# A nanobody against a Nematocida CAP domain

A glutamine on one strand of the target meets two loops of the starting nanobody at once, lying against a phenylalanine from CDR1 and hydrogen-bonding with an arginine from CDR3. That target is the adenylate cyclase-associated CAP C-terminal domain-containing protein of Nematocida.

Target sequence: MNHRVIEIKQLRGECRVVEVEPDHAVYIADISESQVVIKGKCMKVVAIDVQKSMIAVHSVAVTVEVARAKASLFVLGACPMAVLEQCVECRIGVVGKKAEMRLRRCASLSLVRLEGVNMEKETPESLDEMCRSKKEEHLPDEMQILLEEGAVKSSIVKNG

Starting nanobody: QVQLQESGGGLVQAGGSLRLSCAASGSNPYFFSAGWYRQAPGKQRELLASIFVGGSTEYADSVKDRFTISRDNAKNTVYLQINSLKPEDTAVYYCNSRIRIGDTKADEYWGQGTQVTVSS

This is the structural model for those sequences.
Amino acid sequence: MNHRVIEIKQLRGECRVVEVEPDHAVYIADISESQVVIKGKCMKVVAIDVQKSMIAVHSVAVTVEVARAKASLFVLGACPMAVLEQCVECRIGVVGKKAEMRLRRCASLSLVRLEGVNMEKETPESLDEMCRSKKEEHLPDEMQILLEEGAVKSSIVKNG
Amino acid sequence: QVQLQESGGGLVQAGGSLRLSCAASGSNPYFFSAGWYRQAPGKQRELLASIFVGGSTEYADSVKDRFTISRDNAKNTVYLQINSLKPEDTAVYYCNSRIRIGDTKADEYWGQGTQVTVSS
Repeated sequence: MNHRVIEIKQLRGECRVVEVEPDHAVYIADISESQVVIKGKCMKVVAIDVQKSMIAVHSVAVTVEVARAKASLFVLGACPMAVLEQCVECRIGVVGKKAEMRLRRCASLSLVRLEGVNMEKETPESLDEMCRSKKEEHLPDEMQILLEEGAVKSSIVKNG
Repeated sequence: QVQLQESGGGLVQAGGSLRLSCAASGSNPYFFSAGWYRQAPGKQRELLASIFVGGSTEYADSVKDRFTISRDNAKNTVYLQINSLKPEDTAVYYCNSRIRIGDTKADEYWGQGTQVTVSS
């Protein structure tokens, strides 16, 4: 699959808004105490080594992948597949009505549904407040989650 | 300018409880992290509790299970609930936060402190 690459690296205490197009793939790495907003629809977002930060992704066509995150907030808009690996003490806000999520080697994750929210009309601060004001669900270390309209369905993924 | 203002200190008997507050002023502050410290006379300032974006918390072993840090985003306020107070908890308590205002880069701020005195 051909795509253009956007890299966001080594942020410390910064706020970055990145406007994307459908053929973009966004790679985020080494982020601390920062805020990143991926505005628009792109192919995928990959975030690696994220701590004490907030990442908001408006829309992806394929996946959002997060590896090695701690003490952080992820807000996902339209996202058919989210994969989180080695994420600890994180909260995931999900705006989309349907999504699949896969968790591997995670701990202390929580999920909040933000149904009916238009992320393009919200600030990162308002999204964060919505995530804190709603009842969270705590997630197991390994799980496959299917989100449907008005419901969260989950199954434990059996590793072979 | 951002200012942090602590409140809720005072004189309390051993075994009692207090809730400390740390309110941030400024236009639309956003917290990345906040912490509570204390400093007793003649001692170095000691980190007690931290809270991060995403909601996770960390505590010093000396206060684990007695102190609880929390945040109310609507009020731009961070709290420290301090229970089962002992005379050795007597100190000036300070809040510290890393905050972004508007489009600025996040920066570190300290409050001026609130006195907690625990009598036997």

Every structure and binding effect here comes from prediction rather than measurement. Numbering runs sequentially along each chain, following no antibody scheme. Each trial changes the binder and is compared with the parent sequence, the best design so far.

## CDR2 and CDR3

Q: Binder Ser56 touches target Glu89, and binder Arg98 forms a salt bridge with target Glu33. Would p.Ser56Arg/p.Arg98Glu bind any differently from the parent sequence?

A: Yes, far more weakly, by prediction, and no reliable binding arrangement emerges. Repulsion from target Glu33 is a plausible cause, but neither change is tested alone.

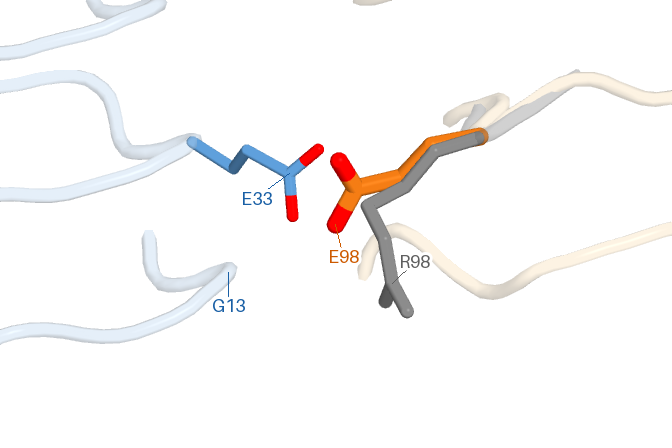
Binder p.Arg98Glu, overlaid on the parent's pose, with the old side chain gray, the new one orange and target Gly13 and Glu33 blue. Dashes in these pictures mark polar contacts in a single prediction; the discussion ignores those that don't recur across predictions.

Q: Binder Asp103 has no lasting target contact, while binder Ala106 rests against target Gly13 and shares a backbone hydrogen bond with it. Weaker or stronger: the binder with p.Asp103Glu/p.Ala106Gly?

A: Stronger in the model, and both changes are carried forward. Binder Gly106 keeps the hydrogen bond, and Glu103 finds no steady partner. Elsewhere, binder Phe32 reaches target Gly13 and the backbone of binder Gly54 bonds to target Asp128, though some CDR2 packing disappears. The loops may settle more comfortably, but neither change can claim the credit.

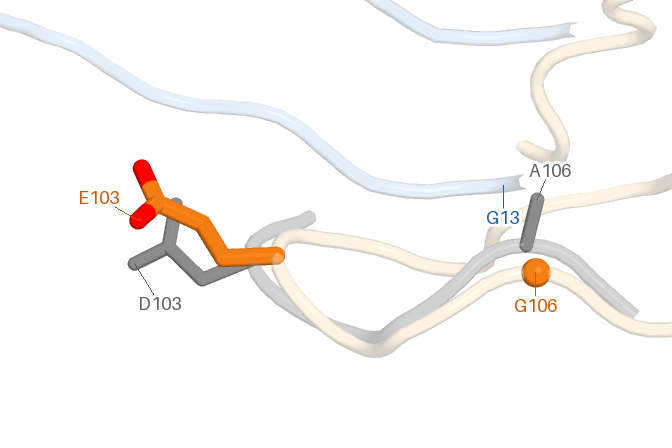
Binder p.Asp103Glu/p.Ala106Gly, shown with target Gly13.

## CDR1 between strand and helix

Q: Binder Tyr30 lies against target Gln35 and the helix residues Glu125 and Asp128, hydrogen-bonding to the last. Suppose we swap in p.Tyr30Ile. Is that an upgrade?

A: No, a large predicted downgrade, with no dependable placement of the binder. In this parent, isoleucine perhaps cannot make up for tyrosine's reach and hydroxyl group.

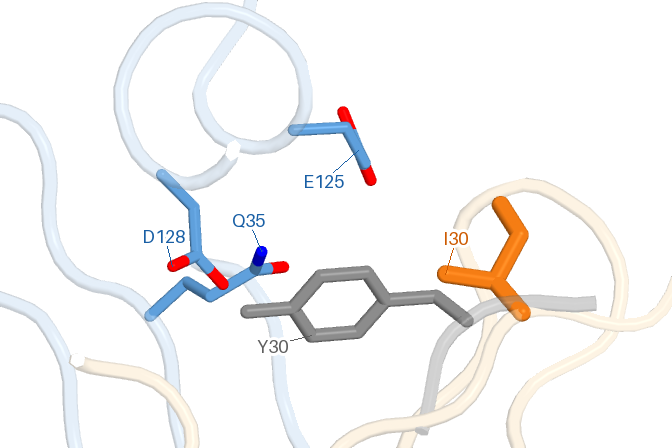
Binder p.Tyr30Ile, overlaid on the parent's pose beside target Gln35, Glu125 and Asp128.

Q: Binder Phe32 covers target Gly13, Glu33, Ser34 and Gln35. In which direction does p.Phe32Leu shift affinity?

A: Downward; affinity is predicted to drop. Of those partners, leucine keeps only Gln35. The binder shifts, and its Tyr30 loses contact with that glutamine. The smaller side chain seems to fit less well in this setting.

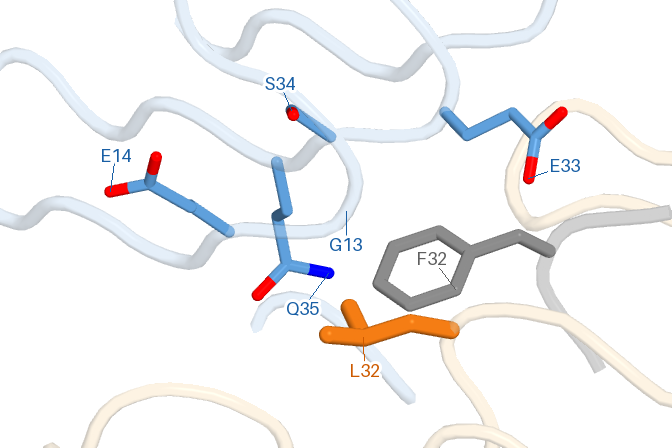
Binder p.Phe32Leu with target Gly13, Glu14, Glu33, Ser34 and Gln35.

Q: Binder Tyr30 and Phe32 both touch target Gln35 in the parent sequence. Does p.Tyr30Ile/p.Phe32Leu tighten or loosen the modelled complex?

A: It tightens the modelled complex, and the pair joins the parent sequence. Binder Ile30 touches target Glu125, and binder Leu32 touches target Gly13 and Gln35. The binder moves, bringing its Phe52 against target Glu33, its Val53 against target Gln35, and its Ser56 into a hydrogen bond with the backbone of target Ala71. Each change hurts alone, so shrinking both rings together probably allows a fit that neither achieves separately.

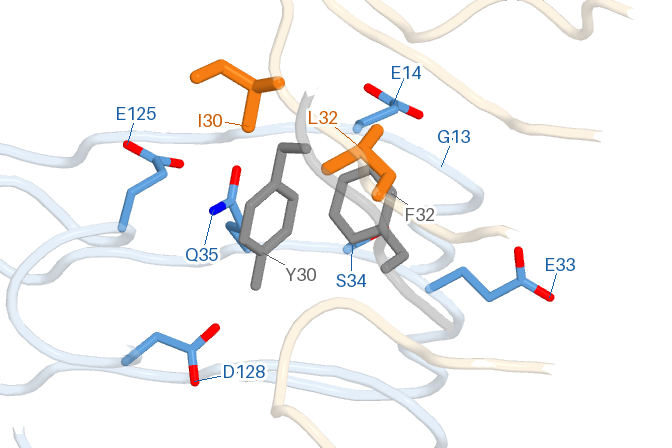
Binder p.Tyr30Ile/p.Phe32Leu amid target residues including Gly13, Gln35 and Glu125.

## Contacts across the three loops

Q: In CDR2, binder Phe52 lies against target Glu33 and Lys52, and binder Ser56 bonds to target Ala71. Would p.Phe52Arg/p.Ser56Ile make any difference to binding?

A: Yes, predicted binding is much weaker, and the binder's position becomes uncertain. Losing the ring, the hydrogen-bonding hydroxyl or both could be responsible.

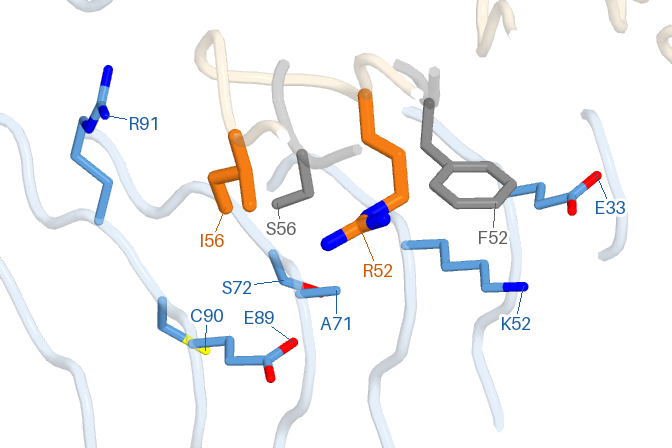
Binder p.Phe52Arg/p.Ser56Ile near target residues including Glu33, Lys52, Ala71 and Glu89.

Q: Binder Ile30 touches Glu125 on the target helix. Is the binder weaker or stronger with p.Ile30Trp?

A: Far weaker, as computed. Tryptophan touches both target Glu125 and Asp128, so the contacts do not explain the loss. A bulky ring here may pair poorly with binder Leu32, as tyrosine apparently does.

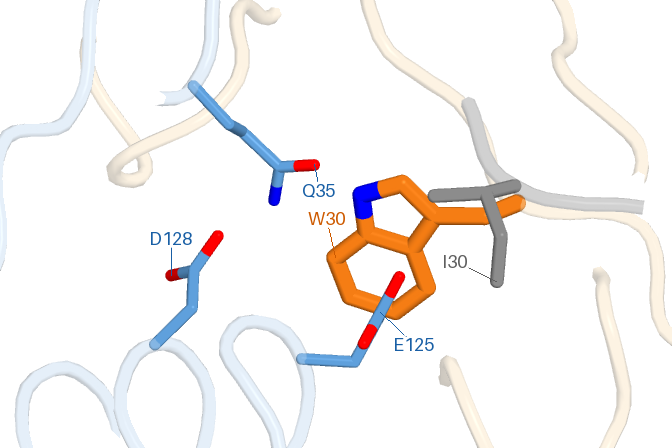
Binder p.Ile30Trp with target Gln35, Glu125 and Asp128.

Q: In CDR3, binder Lys105 leans on target Glu14. Suppose we make p.Lys105Arg. Would that be an upgrade?

A: No, the model gives a steep downgrade. Arginine keeps the contact and even adds a salt bridge to target Glu14, which leaves the result unexplained. One attractive charge pair does not guarantee a better interface.

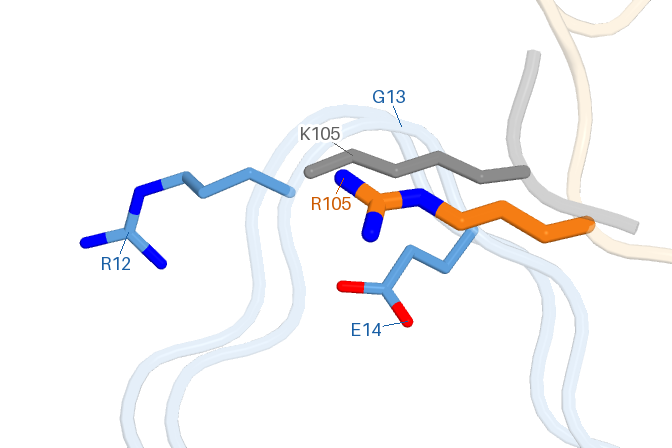
Binder p.Lys105Arg beside target Arg12, Gly13 and Glu14.

Q: Binder Arg100 touches target Cys15, hydrogen-bonds to target Gln35 and forms a salt bridge with target Glu125. Binder Phe52 meets target Glu33 and Lys52. Which way does p.Phe52Gln/p.Arg100Leu move affinity?

A: Sharply downward, the prediction says, with no convincing bound arrangement. Leucine cannot reproduce arginine's polar bonds, but the missing ring could also account for the fall.

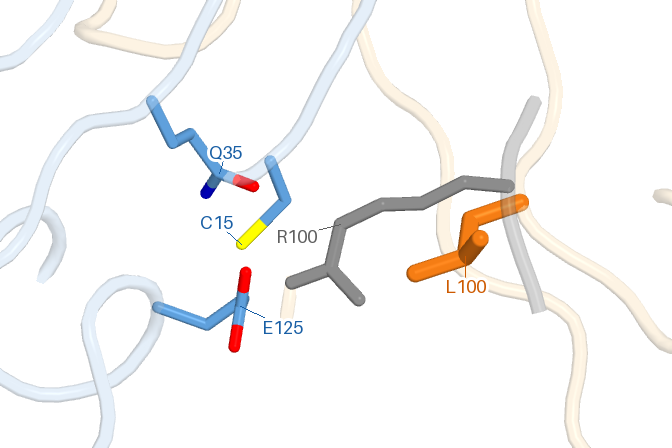
Binder p.Arg100Leu, overlaid on the parent's pose with target Cys15, Gln35 and Glu125.

Q: Does p.Phe52Gln alone, replacing the ring that lies against target Glu33 and Lys52, tighten or loosen the complex?

A: It greatly loosens the modelled complex, again leaving the placement unclear. The ring probably offers those target side chains a broad surface that flexible glutamine lacks. Since this change suffices, the previous trial cannot tell us what binder Arg100 is worth.

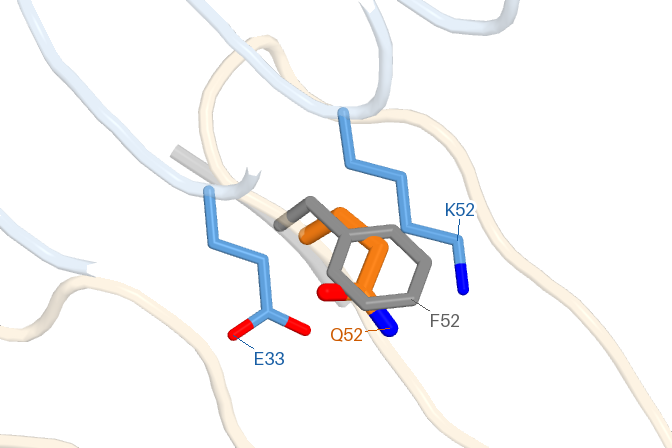
Binder p.Phe52Gln with target Glu33 and Lys52.

Q: Binder Val53 nestles against target Gln35 and Ser53, while binder Gly106 shares a backbone bond with target Gly13. Would p.Val53Ser/p.Gly106Ala bind differently from the parent sequence?

A: Yes, it is expected to bind far more weakly, and no trustworthy complex forms. Serine may sacrifice valine's packing, or alanine's methyl group may crowd CDR3; this trial cannot separate them.

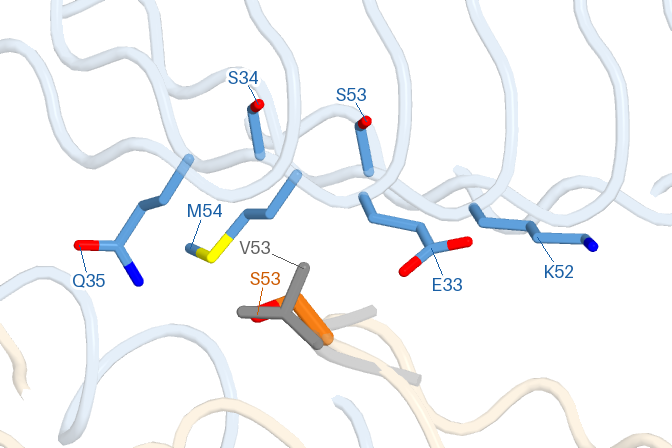
Binder p.Val53Ser among target residues including Ser34, Gln35, Lys52 and Ser53.

Q: Binder Phe52 touches both an acid and a base, target Glu33 and Lys52. Weaker or stronger with p.Phe52Asp?

A: Much weaker in the prediction, which settles on no clear pose. Aspartate could in principle attract the lysine, but it likely gives up the ring's packing and may repel the glutamate.

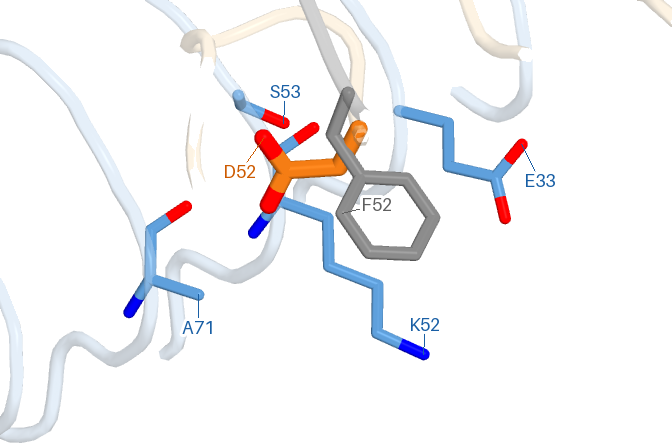
Binder p.Phe52Asp, overlaid on the parent's pose near target Glu33, Lys52, Ser53 and Ala71.

Q: Binder Ser56 bonds to the backbone of target Ala71, and binder Lys105 touches target Glu14. Suppose we introduce p.Ser56Val/p.Lys105Gln. An upgrade?

A: No, a predicted downgrade. Binder Val56 touches target Ala71 and Glu89 without the hydrogen bond. Binder Gln105 stays against target Glu14 and bonds to the backbone of target Arg12. CDR2 contacts rearrange, and binder Glu58 loses its salt bridge to target Lys52. The losses may outweigh the gains, though either change could be to blame.

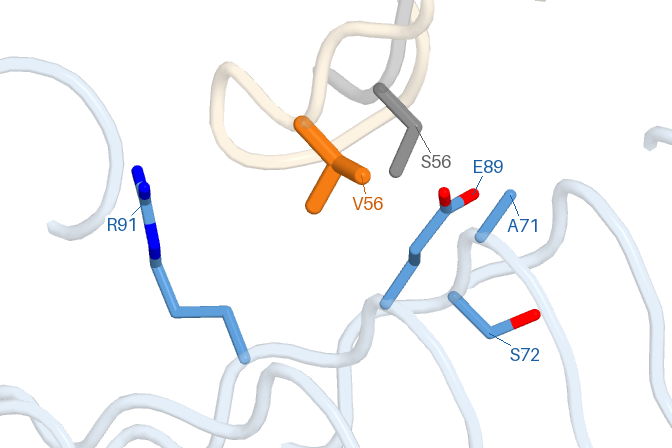
Binder p.Ser56Val with target Ala71, Ser72, Glu89 and Arg91.

Q: Binder Leu32 contacts target Gly13 and Gln35, and binder Phe52 contacts target Glu33 and Lys52. Where does p.Leu32Pro/p.Phe52Lys send affinity?

A: Downward; computed affinity falls a long way, and the binder has no well-defined seat. Proline may distort CDR1, while lysine removes a ring whose loss accompanies other large drops.

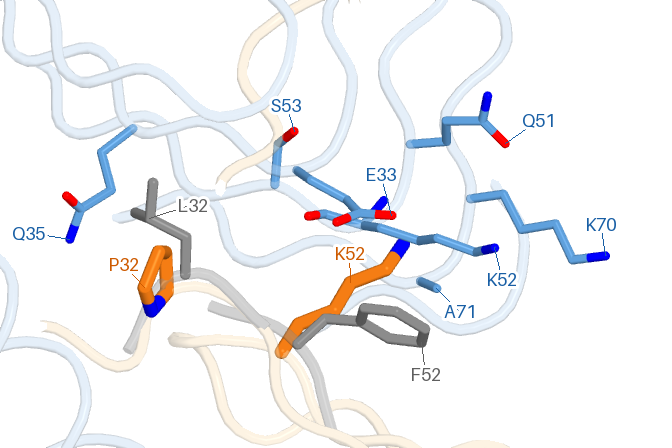
Binder p.Leu32Pro/p.Phe52Lys, overlaid on the parent's pose among target residues including Glu33, Gln35 and Lys52.

Q: Binder Thr104, in CDR3, makes no persistent target contact. Does p.Thr104Gly tighten or loosen the modelled complex?

A: It tightens the modelled complex, and the change is kept. Binder Gly104 forms a backbone-to-backbone hydrogen bond with target Cys15. Binder Glu103 now lies against target Arg16 and bonds to the backbone of target Val17. Glycine's flexibility probably lets the loop align with this strand.

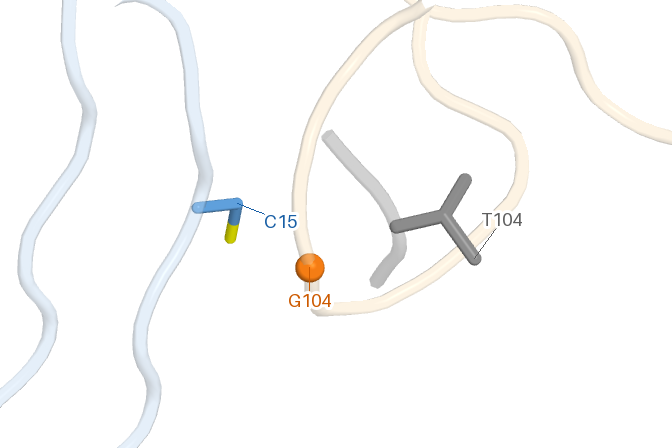
Binder p.Thr104Gly beside target Cys15.

## The whole interface

The best design carries p.Tyr30Ile/p.Phe32Leu/p.Asp103Glu/p.Thr104Gly/p.Ala106Gly and is predicted to bind far better than the starting nanobody.

Final sequence: QVQLQESGGGLVQAGGSLRLSCAASGSNPIFLSAGWYRQAPGKQRELLASIFVGGSTEYADSVKDRFTISRDNAKNTVYLQINSLKPEDTAVYYCNSRIRIGEGKGDEYWGQGTQVTVSS

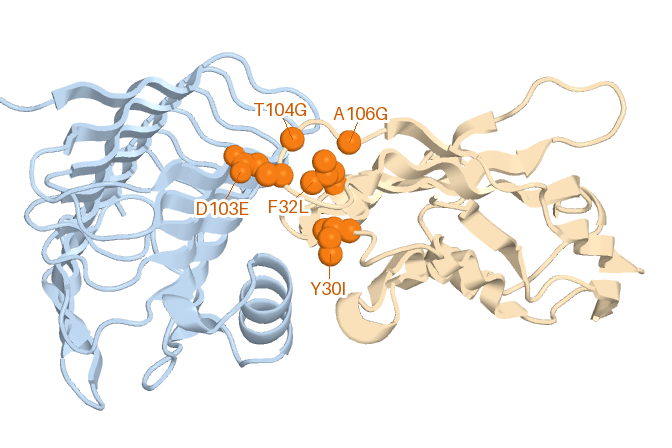
The final complex, with the target pale blue, the binder pale orange and side chains that differ from the start as orange spheres.

The predictions favor a CDR3 that follows the target backbone from Gly13 to Val17, with binder glycines at 104 and 106, glutamate at 103 and lysine rather than arginine at 105. Binder Arg100 links target Cys15, Gln35 and Glu125, although its contribution is never isolated.

In the binder's CDR1, they favor the aliphatic pair Ile30 and Leu32, introduced together. In CDR2, they favor aromatic Phe52, alongside a small hydrophobic Val53, a hydrogen-bonding Ser56 and an acidic Glu58 facing target Lys52; the evidence for those last three is less direct.

They argue against polar or charged replacements at binder position 52, a large ring at 30 alongside Leu32, and choosing a side chain merely because an opposite charge sits nearby on the target.